Designing a nanobody against a Flavobacterium N-acetyltransferase

How does a protein grip a surface that is partly oily and partly charged? This site on a Flavobacterium N-acetyltransferase combines helix, strand and loop, with hydrophobic side chains lying among lysines, acids and exposed backbone. A binder has to cover the nonpolar parts while compensating any polar groups it takes away from water.

Target sequence: MSTAKDTTFNVNEQQSRYELHVGEHTAIIDYIKKDDVLFMNHTEAPQALRGTGAAKKLVENALQHAANRGYKVVPNCSYVAKYITEHPEWQAVLADKTAM

Starting nanobody: QVQLVESGGGSAQPGGSLRLSCAVSGSLSDILFLGWFRQAPGKQRELVARIFVVNDFTNYADSVKGRFTISRDNGWNTVYLQSNSLKPEDSAVYYCNVIDLNKETPDLDDYWGQGTQVTVSS

Computed backbone of the complex, before any changes:
Amino acid sequence: MSTAKDTTFNVNEQQSRYELHVGEHTAIIDYIKKDDVLFMNHTEAPQALRGTGAAKKLVENALQHAANRGYKVVPNCSYVAKYITEHPEWQAVLADKTAM
Amino acid sequence: QVQLVESGGGSAQPGGSLRLSCAVSGSLSDILFLGWFRQAPGKQRELVARIFVVNDFTNYADSVKGRFTISRDNGWNTVYLQSNSLKPEDSAVYYCNVIDLNKETPDLDDYWGQGTQVTVSS
């Protein structure tokens, strides 16, 4: 069981991923960065974190970080794509199809 | 019942073109992705091209960029793959794919067609 004190969001630029550490468990979003565009290609969360809201918190923090840095996002992983579809306020963070 | 039916496959010469079509029917909730995958004998199925429906952003495998174009009609009932400058390594069974939201669970529904063969001869 983890508390708010045990939850840490980290931007791991060395491994090109966002991390949410919840106790001993880590959920991640892997990305490839090209210029100011993040291709979010993979989301992974341990079974222990399923149903806890951790994946949602990870995606929210990752999108907020991207927005704060002026990055645009291509949500190639299904979880991030699903999240943005369900929360249209985040559509402004999406890469324009013409930016390819 | 959701159905995906591919057509437009066949034989082509190197450098030729084929236009693949996928007819999509049935009850779908909120489609996330419309796409094309392919599988050659002895290989794993790989992404060829995909549309993120929210903003029509398209993504392509590196091996087909500049040669293939994914598109759709003014909805989601038909998805196309215009395959130009074909090479023998493009020979595969091509599958249409739809990823849809499941309204009753946090899961996604992943639908596949039966596939259409593309053969590029030498």

All structures and outcomes here are computed, and none has been confirmed by experiment. Residues are numbered sequentially along each chain, without an antibody numbering scheme. Edits are always to the binder, and each variant is compared with the current lead, initially the starting nanobody.

Variant 1. Binder Val54, in CDR2, rests against target Thr85 and Gln91, while Thr58 (CDR2) and Thr105 (CDR3) make no lasting contact. True or false: Val54Ala/Thr58Pro/Thr105Glu would favor binding. Prediction: True, and this becomes the current lead. Ala54 only grazes Thr85, and Glu105 finds no steady partner, but Pro58 meets target Lys97, which also forms a salt bridge with binder Asp56. Binder Asn59 loses its hydrogen bond to target Asn76. The new hold on Lys97 may outweigh the losses, though no single edit can be credited.

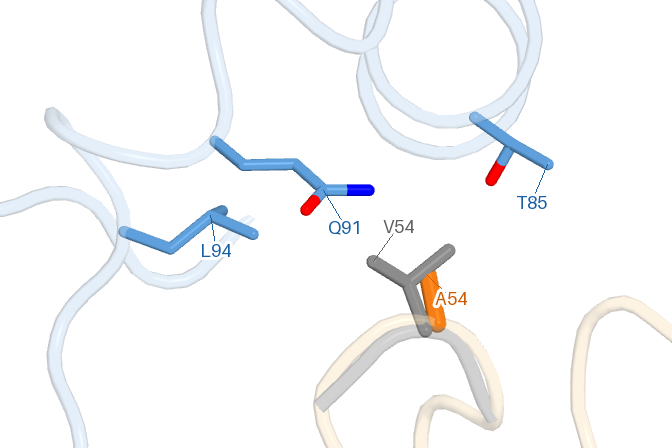
Val54Ala near target Thr85, Gln91 and Leu94, with the old side chain gray, the new one orange and target residues blue. The close-ups each come from a single predicted structure, whose polar contacts are dashed; the text goes by what most predictions agree on, which may be fewer bonds.

Variant 2. Binder Phe33, in CDR1, lies against target Ala81, and Asn102, in CDR3, brushes target Lys82. If Phe33His/Asn102Asp were the only difference, would binding remain the same? Prediction: No, it would fall sharply. No reliable bound arrangement emerges. A polar histidine may suit the alanine's methyl group poorly, but the aspartate could also be responsible.

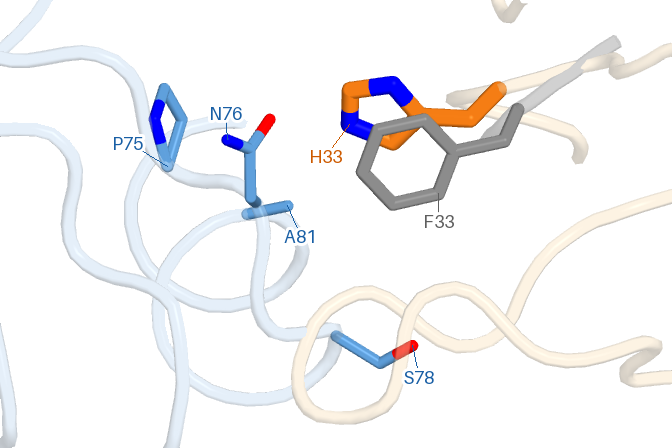
Phe33His, laid onto the lead's pose, with target Pro75, Asn76, Ser78 and Ala81.

Variant 3. Binder Leu32, in CDR1, now touches target Ser78, Ala81 and Lys82. Binder Phe57, in CDR2, spans target Val74, Ala95, Asp96, Lys97 and Met100. Does Leu32Phe/Phe57Trp improve complementarity? Prediction: No, binding worsens greatly. The complex cannot be modelled with confidence. Both side chains grow, so crowding at either position is plausible.

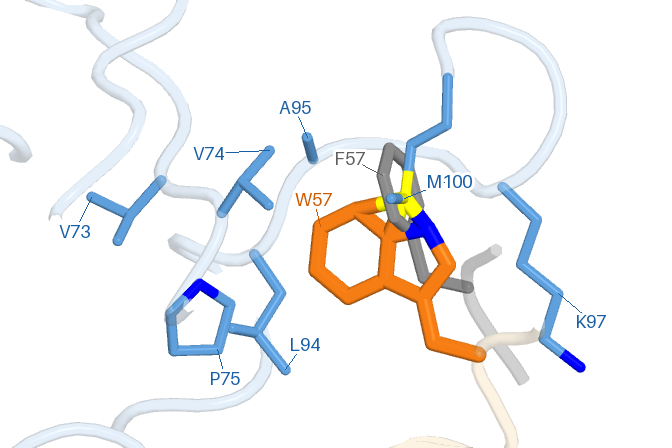
Phe57Trp among target Val74, Pro75, Leu94, Ala95, Lys97 and Met100.

Variant 4. Binder Phe33 covers target Ala81, and Lys103, in CDR3, lightly touches target Lys82. Is binding preserved, improved or reduced following Phe33Ile/Lys103Asp? Prediction: Much reduced, with no dependable placement of the nanobody. Isoleucine keeps the hydrophobicity but lacks the flat ring, which may matter, although the charge reversal clouds that reading.

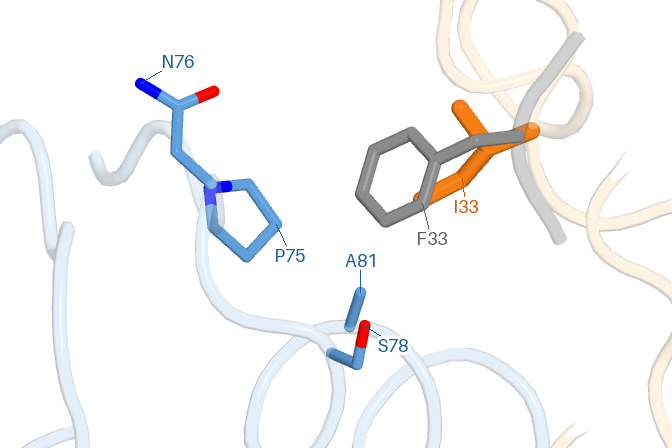
Phe33Ile, laid onto the lead's pose, with target Pro75, Asn76, Ser78 and Ala81.

Variant 5. Binder Asn59, in CDR2, just reaches target Asn76. How would binding shift with Asn59Arg? Prediction: It would probably not shift appreciably, and the lead stays. The longer arginine lies against Asn76, and binder Asp56 adds a backbone hydrogen bond with target Lys97. Evidently, extra contact need not bring a net gain.

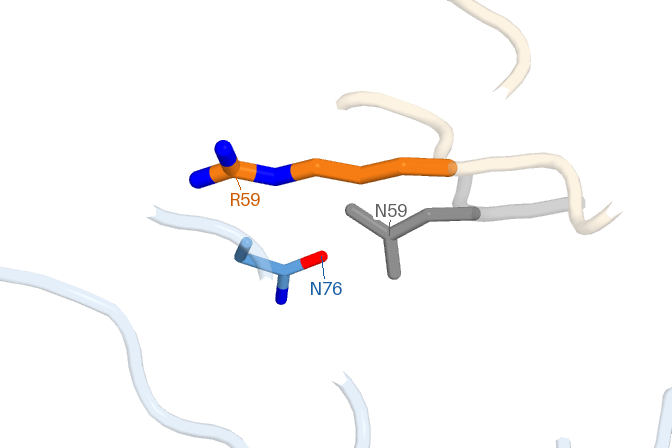
Asn59Arg beside target Asn76.

Variant 6. Binder Phe33 sits on target Ala81, and Phe52, in CDR2, contacts target Pro75, Ala81 and Leu94. True or false: Phe33Trp/Phe52Met would favor binding. Prediction: False; it would strongly disfavor binding. No trustworthy complex is found. The two rings share a nonpolar patch, and enlarging one while swapping the other for a flexible chain may spoil their joint fit.

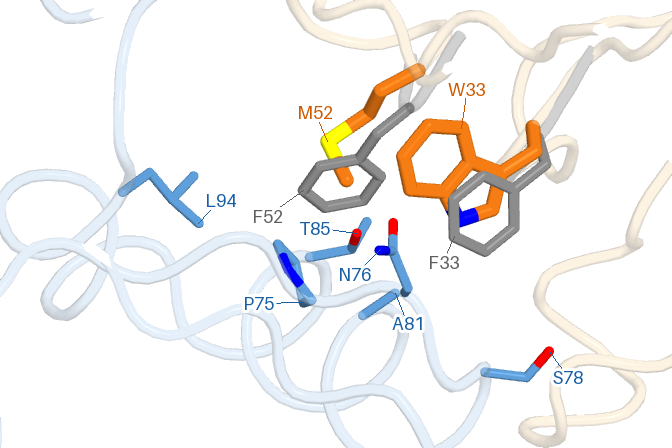
Phe33Trp/Phe52Met, laid onto the lead's pose, with target Pro75, Asn76, Ser78, Ala81, Thr85 and Leu94.

Variant 7. Binder Leu32 touches target Ser78, Ala81 and Lys82, while Leu101, in CDR3, leans on target Lys82 and Thr85. If Leu32Ile/Leu101Asp were the only difference, would binding remain the same? Prediction: No, it would increase, and both edits are kept. Ile32 trades Ser78 for Thr85. Asp101 forms a salt bridge with Lys82, though it also touches the like-charged target Glu86, and binder Phe52 now reaches target Ile84. Charge pairing and better helix packing could both contribute.

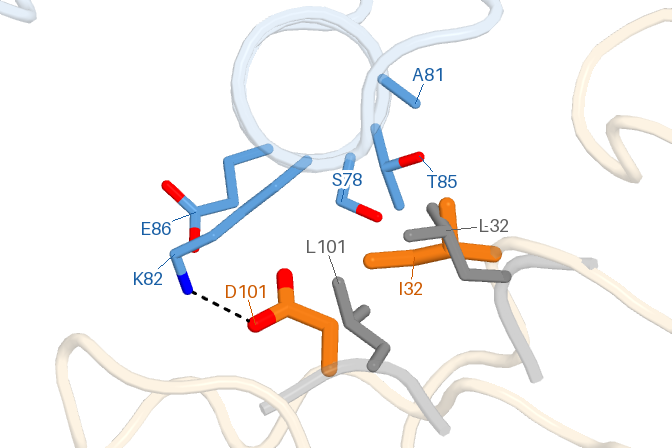
Leu32Ile/Leu101Asp with target Ser78, Ala81, Lys82, Thr85 and Glu86.

Variant 8. Binder Phe33 contacts target Ala81, and Phe57 stretches from target Val74 to Met100. Does Phe33Ser/Phe57Asn improve complementarity? Prediction: No, binding worsens drastically. The binder has no convincing position on the target. Replacing both rings with small polar groups probably removes much of the buried nonpolar surface.

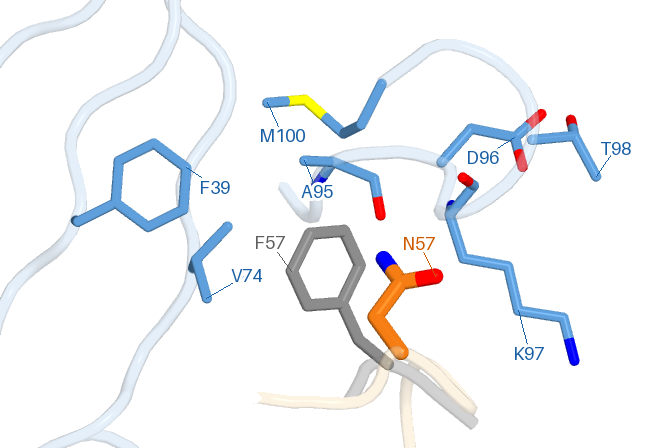
Phe57Asn, laid onto the lead's pose, with target Phe39, Val74, Ala95, Asp96, Lys97 and Met100.

Variant 9. Binder Asn55, in CDR2, touches target Leu94 and hydrogen-bonds to the backbone of target Ala95. Is binding preserved, improved or reduced following Asn55Leu? Prediction: Greatly reduced, and the docking becomes uncertain. Leucine is similar in size but cannot make that hydrogen bond, which suggests that the amide matters more than added hydrophobicity beside Leu94.

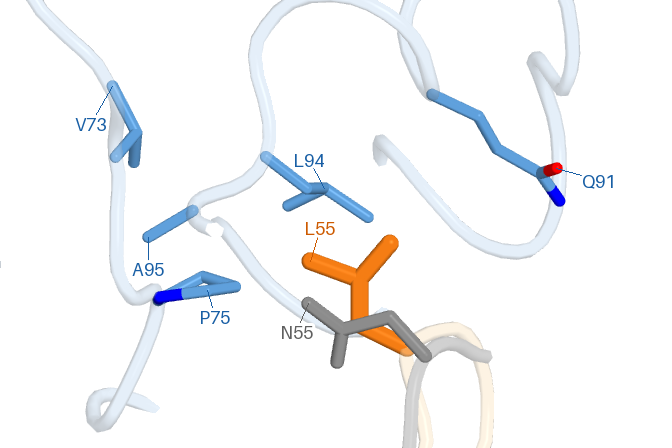
Asn55Leu, laid onto the lead's pose, with target Val73, Pro75, Gln91, Leu94 and Ala95.

Variant 10. Binder Ile32 lies along target Ala81, Lys82 and Thr85, and Asn55 holds the Leu94–Ala95 stretch of the target. How would binding shift with Ile32Leu/Asn55Leu? Prediction: It would likely weaken severely, with no well-defined complex. Asn55Leu does this alone, so we learn little about position 32.

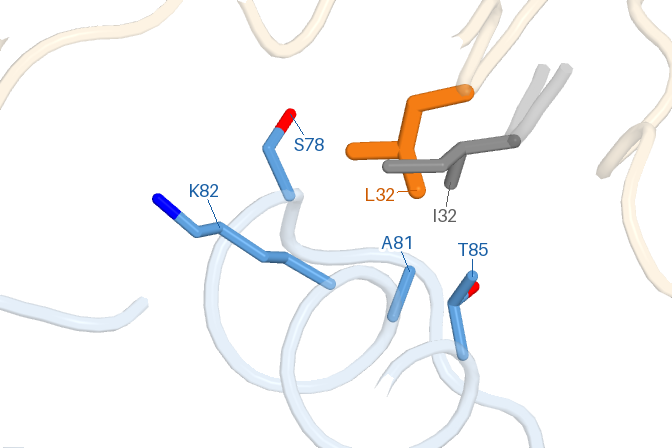
Ile32Leu beside target Ser78, Ala81, Lys82 and Thr85.

Variant 11. Binder Leu108, in CDR3, contacts target Ser78 and Lys82. True or false: Leu108Val would favor binding. Prediction: True, and it joins the current lead. Valine keeps the same partners, while binder Asn102 gains a backbone hydrogen bond with Lys82 and binder Asp56 loses some contact with target Lys97. The shorter side chain may let CDR3 settle differently, but the contacts give no firm explanation.

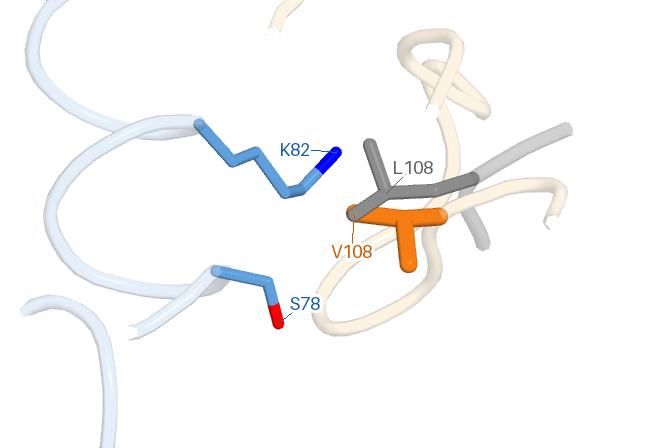
Leu108Val next to target Ser78 and Lys82.

Variant 12. Binder Asn55 still touches target Leu94 and bonds to the Ala95 backbone. If Asn55Met were the only difference, would binding remain the same? Prediction: No, it would drop steeply. Methionine lies against target Gln91 and Leu94, but the backbone bond is gone, and binder Phe57 slips off target Val74. As with leucine, nonpolar contact seems unable to replace the amide.

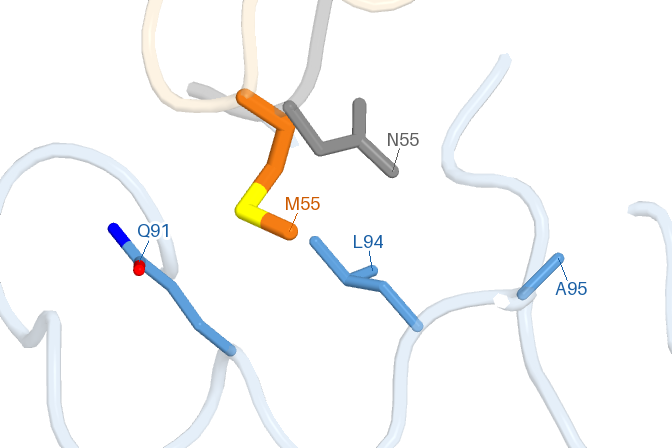
Asn55Met with target Gln91, Leu94 and Ala95.

Variant 13. Binder Asn59 grazes target Asn76, Asp101 pairs with target Lys82 beside Glu86, and Glu105 skims that same lysine. Does Asn59Lys/Asp101Trp/Glu105Val improve complementarity? Prediction: No, binding worsens greatly, and the bound geometry is unresolved. Exchanging a salt bridge for a bulky ring is a likely cost, though the three edits cannot be separated.

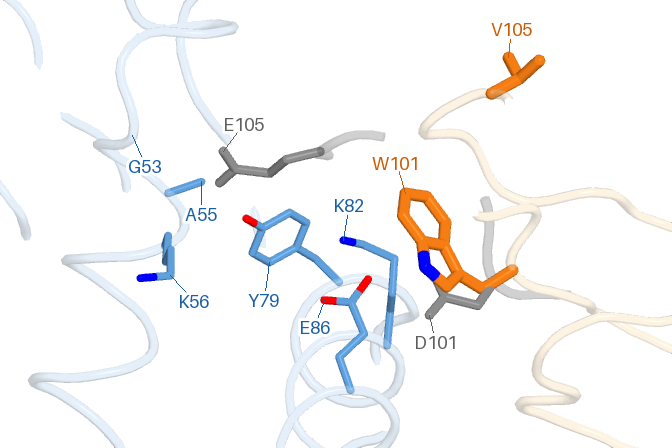
Asp101Trp/Glu105Val with target Ala55, Lys56, Tyr79, Lys82 and Glu86.

Variant 14. Binder Phe33 touches target Asn76 and Ala81, and Phe52 covers target Pro75, Ala81, Ile84 and Leu94. Is binding preserved, improved or reduced following Phe33Met/Phe52Ile? Prediction: Heavily reduced. Met33 contacts target Asn76 and Cys77, and Ile52 contacts Pro75 and Asn76. Neither reaches Ala81, Ile84 or Leu94, so these aliphatic chains appear unable to fill the space the rings occupied.

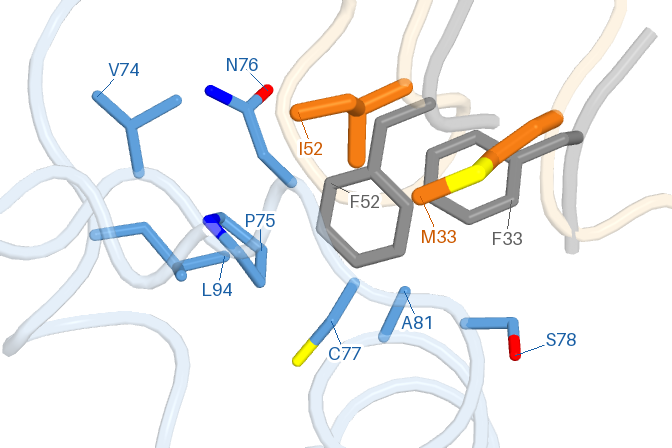
Phe33Met/Phe52Ile with target Pro75, Asn76, Cys77, Ala81 and Leu94.

Variant 15. Binder Phe33 touches target Asn76 and Ala81, Phe57 covers target Val74, Ala95, Asp96, Lys97 and Met100, and Asp107, in CDR3, forms a salt bridge with an arginine at position 50. How would binding shift with Phe33Trp/Phe57Met/Asp107Lys? Prediction: It would likely weaken. Trp33 adds target Ser78, and Lys107 makes a backbone hydrogen bond with target Lys82. However, Met57 misses Val74 and Ala95, and binder Asp56 loses its salt bridge to Lys97. The thinner coverage around CDR2 may explain the decline.

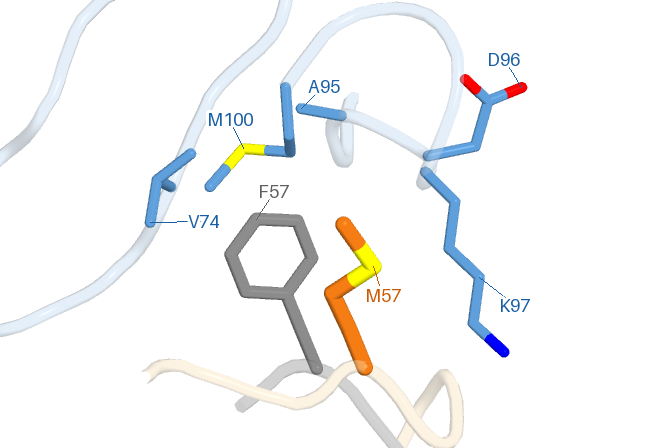
Phe57Met with target Val74, Ala95, Asp96, Lys97 and Met100.

Variant 16. Binder Glu105 makes only glancing contact with target Lys82. True or false: Glu105Tyr would favor binding. Prediction: True, and it becomes the current lead. The tyrosine nestles against target Ala55, Lys56, Tyr79, Lys82 and Tyr83 and hydrogen-bonds to the Tyr79 backbone. Binder Lys103 takes over the backbone bond with Lys82 from Asn102, and Val108 leaves the interface. A broad ring with a polar tip probably suits this previously unused helical surface.

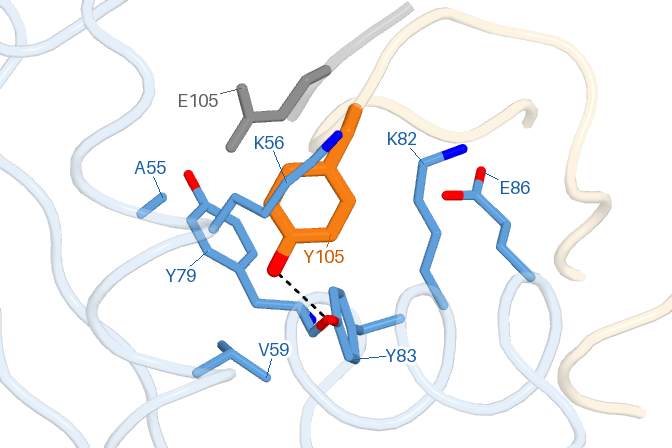
Glu105Tyr among target Ala55, Lys56, Val59, Tyr79, Lys82, Tyr83 and Glu86.

Variant 16 is the best design overall, with a confidently modelled interface and predicted binding far better than at the start. It carries Leu32Ile/Val54Ala/Thr58Pro/Leu101Asp/Thr105Tyr/Leu108Val.

Final nanobody: QVQLVESGGGSAQPGGSLRLSCAVSGSLSDIIFLGWFRQAPGKQRELVARIFVANDFPNYADSVKGRFTISRDNGWNTVYLQSNSLKPEDSAVYYCNVIDDNKEYPDVDDYWGQGTQVTVSS

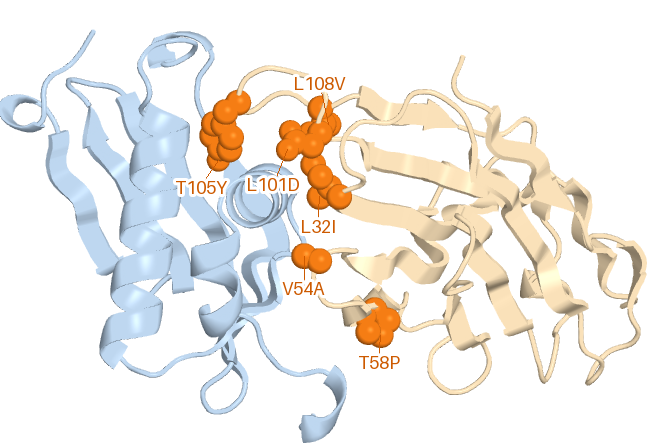
The final complex, with the target pale blue, the binder pale orange and side chains that differ from the start as orange spheres.

So what does this target want? The predictions favor phenylalanines at binder positions 33 and 52 over the patch around target Ala81, and another at 57 between target Val74 and Met100. Every variant replacing one of these fares worse, although each carries more than one edit. Single edits give firmer support to asparagine at binder position 55, bonding to the target backbone, and to tyrosine at 105, against the helices. Valine is preferred to leucine at 108, at least before the tyrosine arrives.

Around these positions, the predictions favor binder Ile32 on the helix, Asp101 facing target Lys82, and Pro58 beside target Lys97, all introduced alongside other edits. Binder Arg50 keeps its hydrogen bond to the target Asn76 backbone, but is untested. The changes to avoid are hydrophobic replacements for binder Asn55 and combinations that shrink, enlarge or add polarity to the three phenylalanines.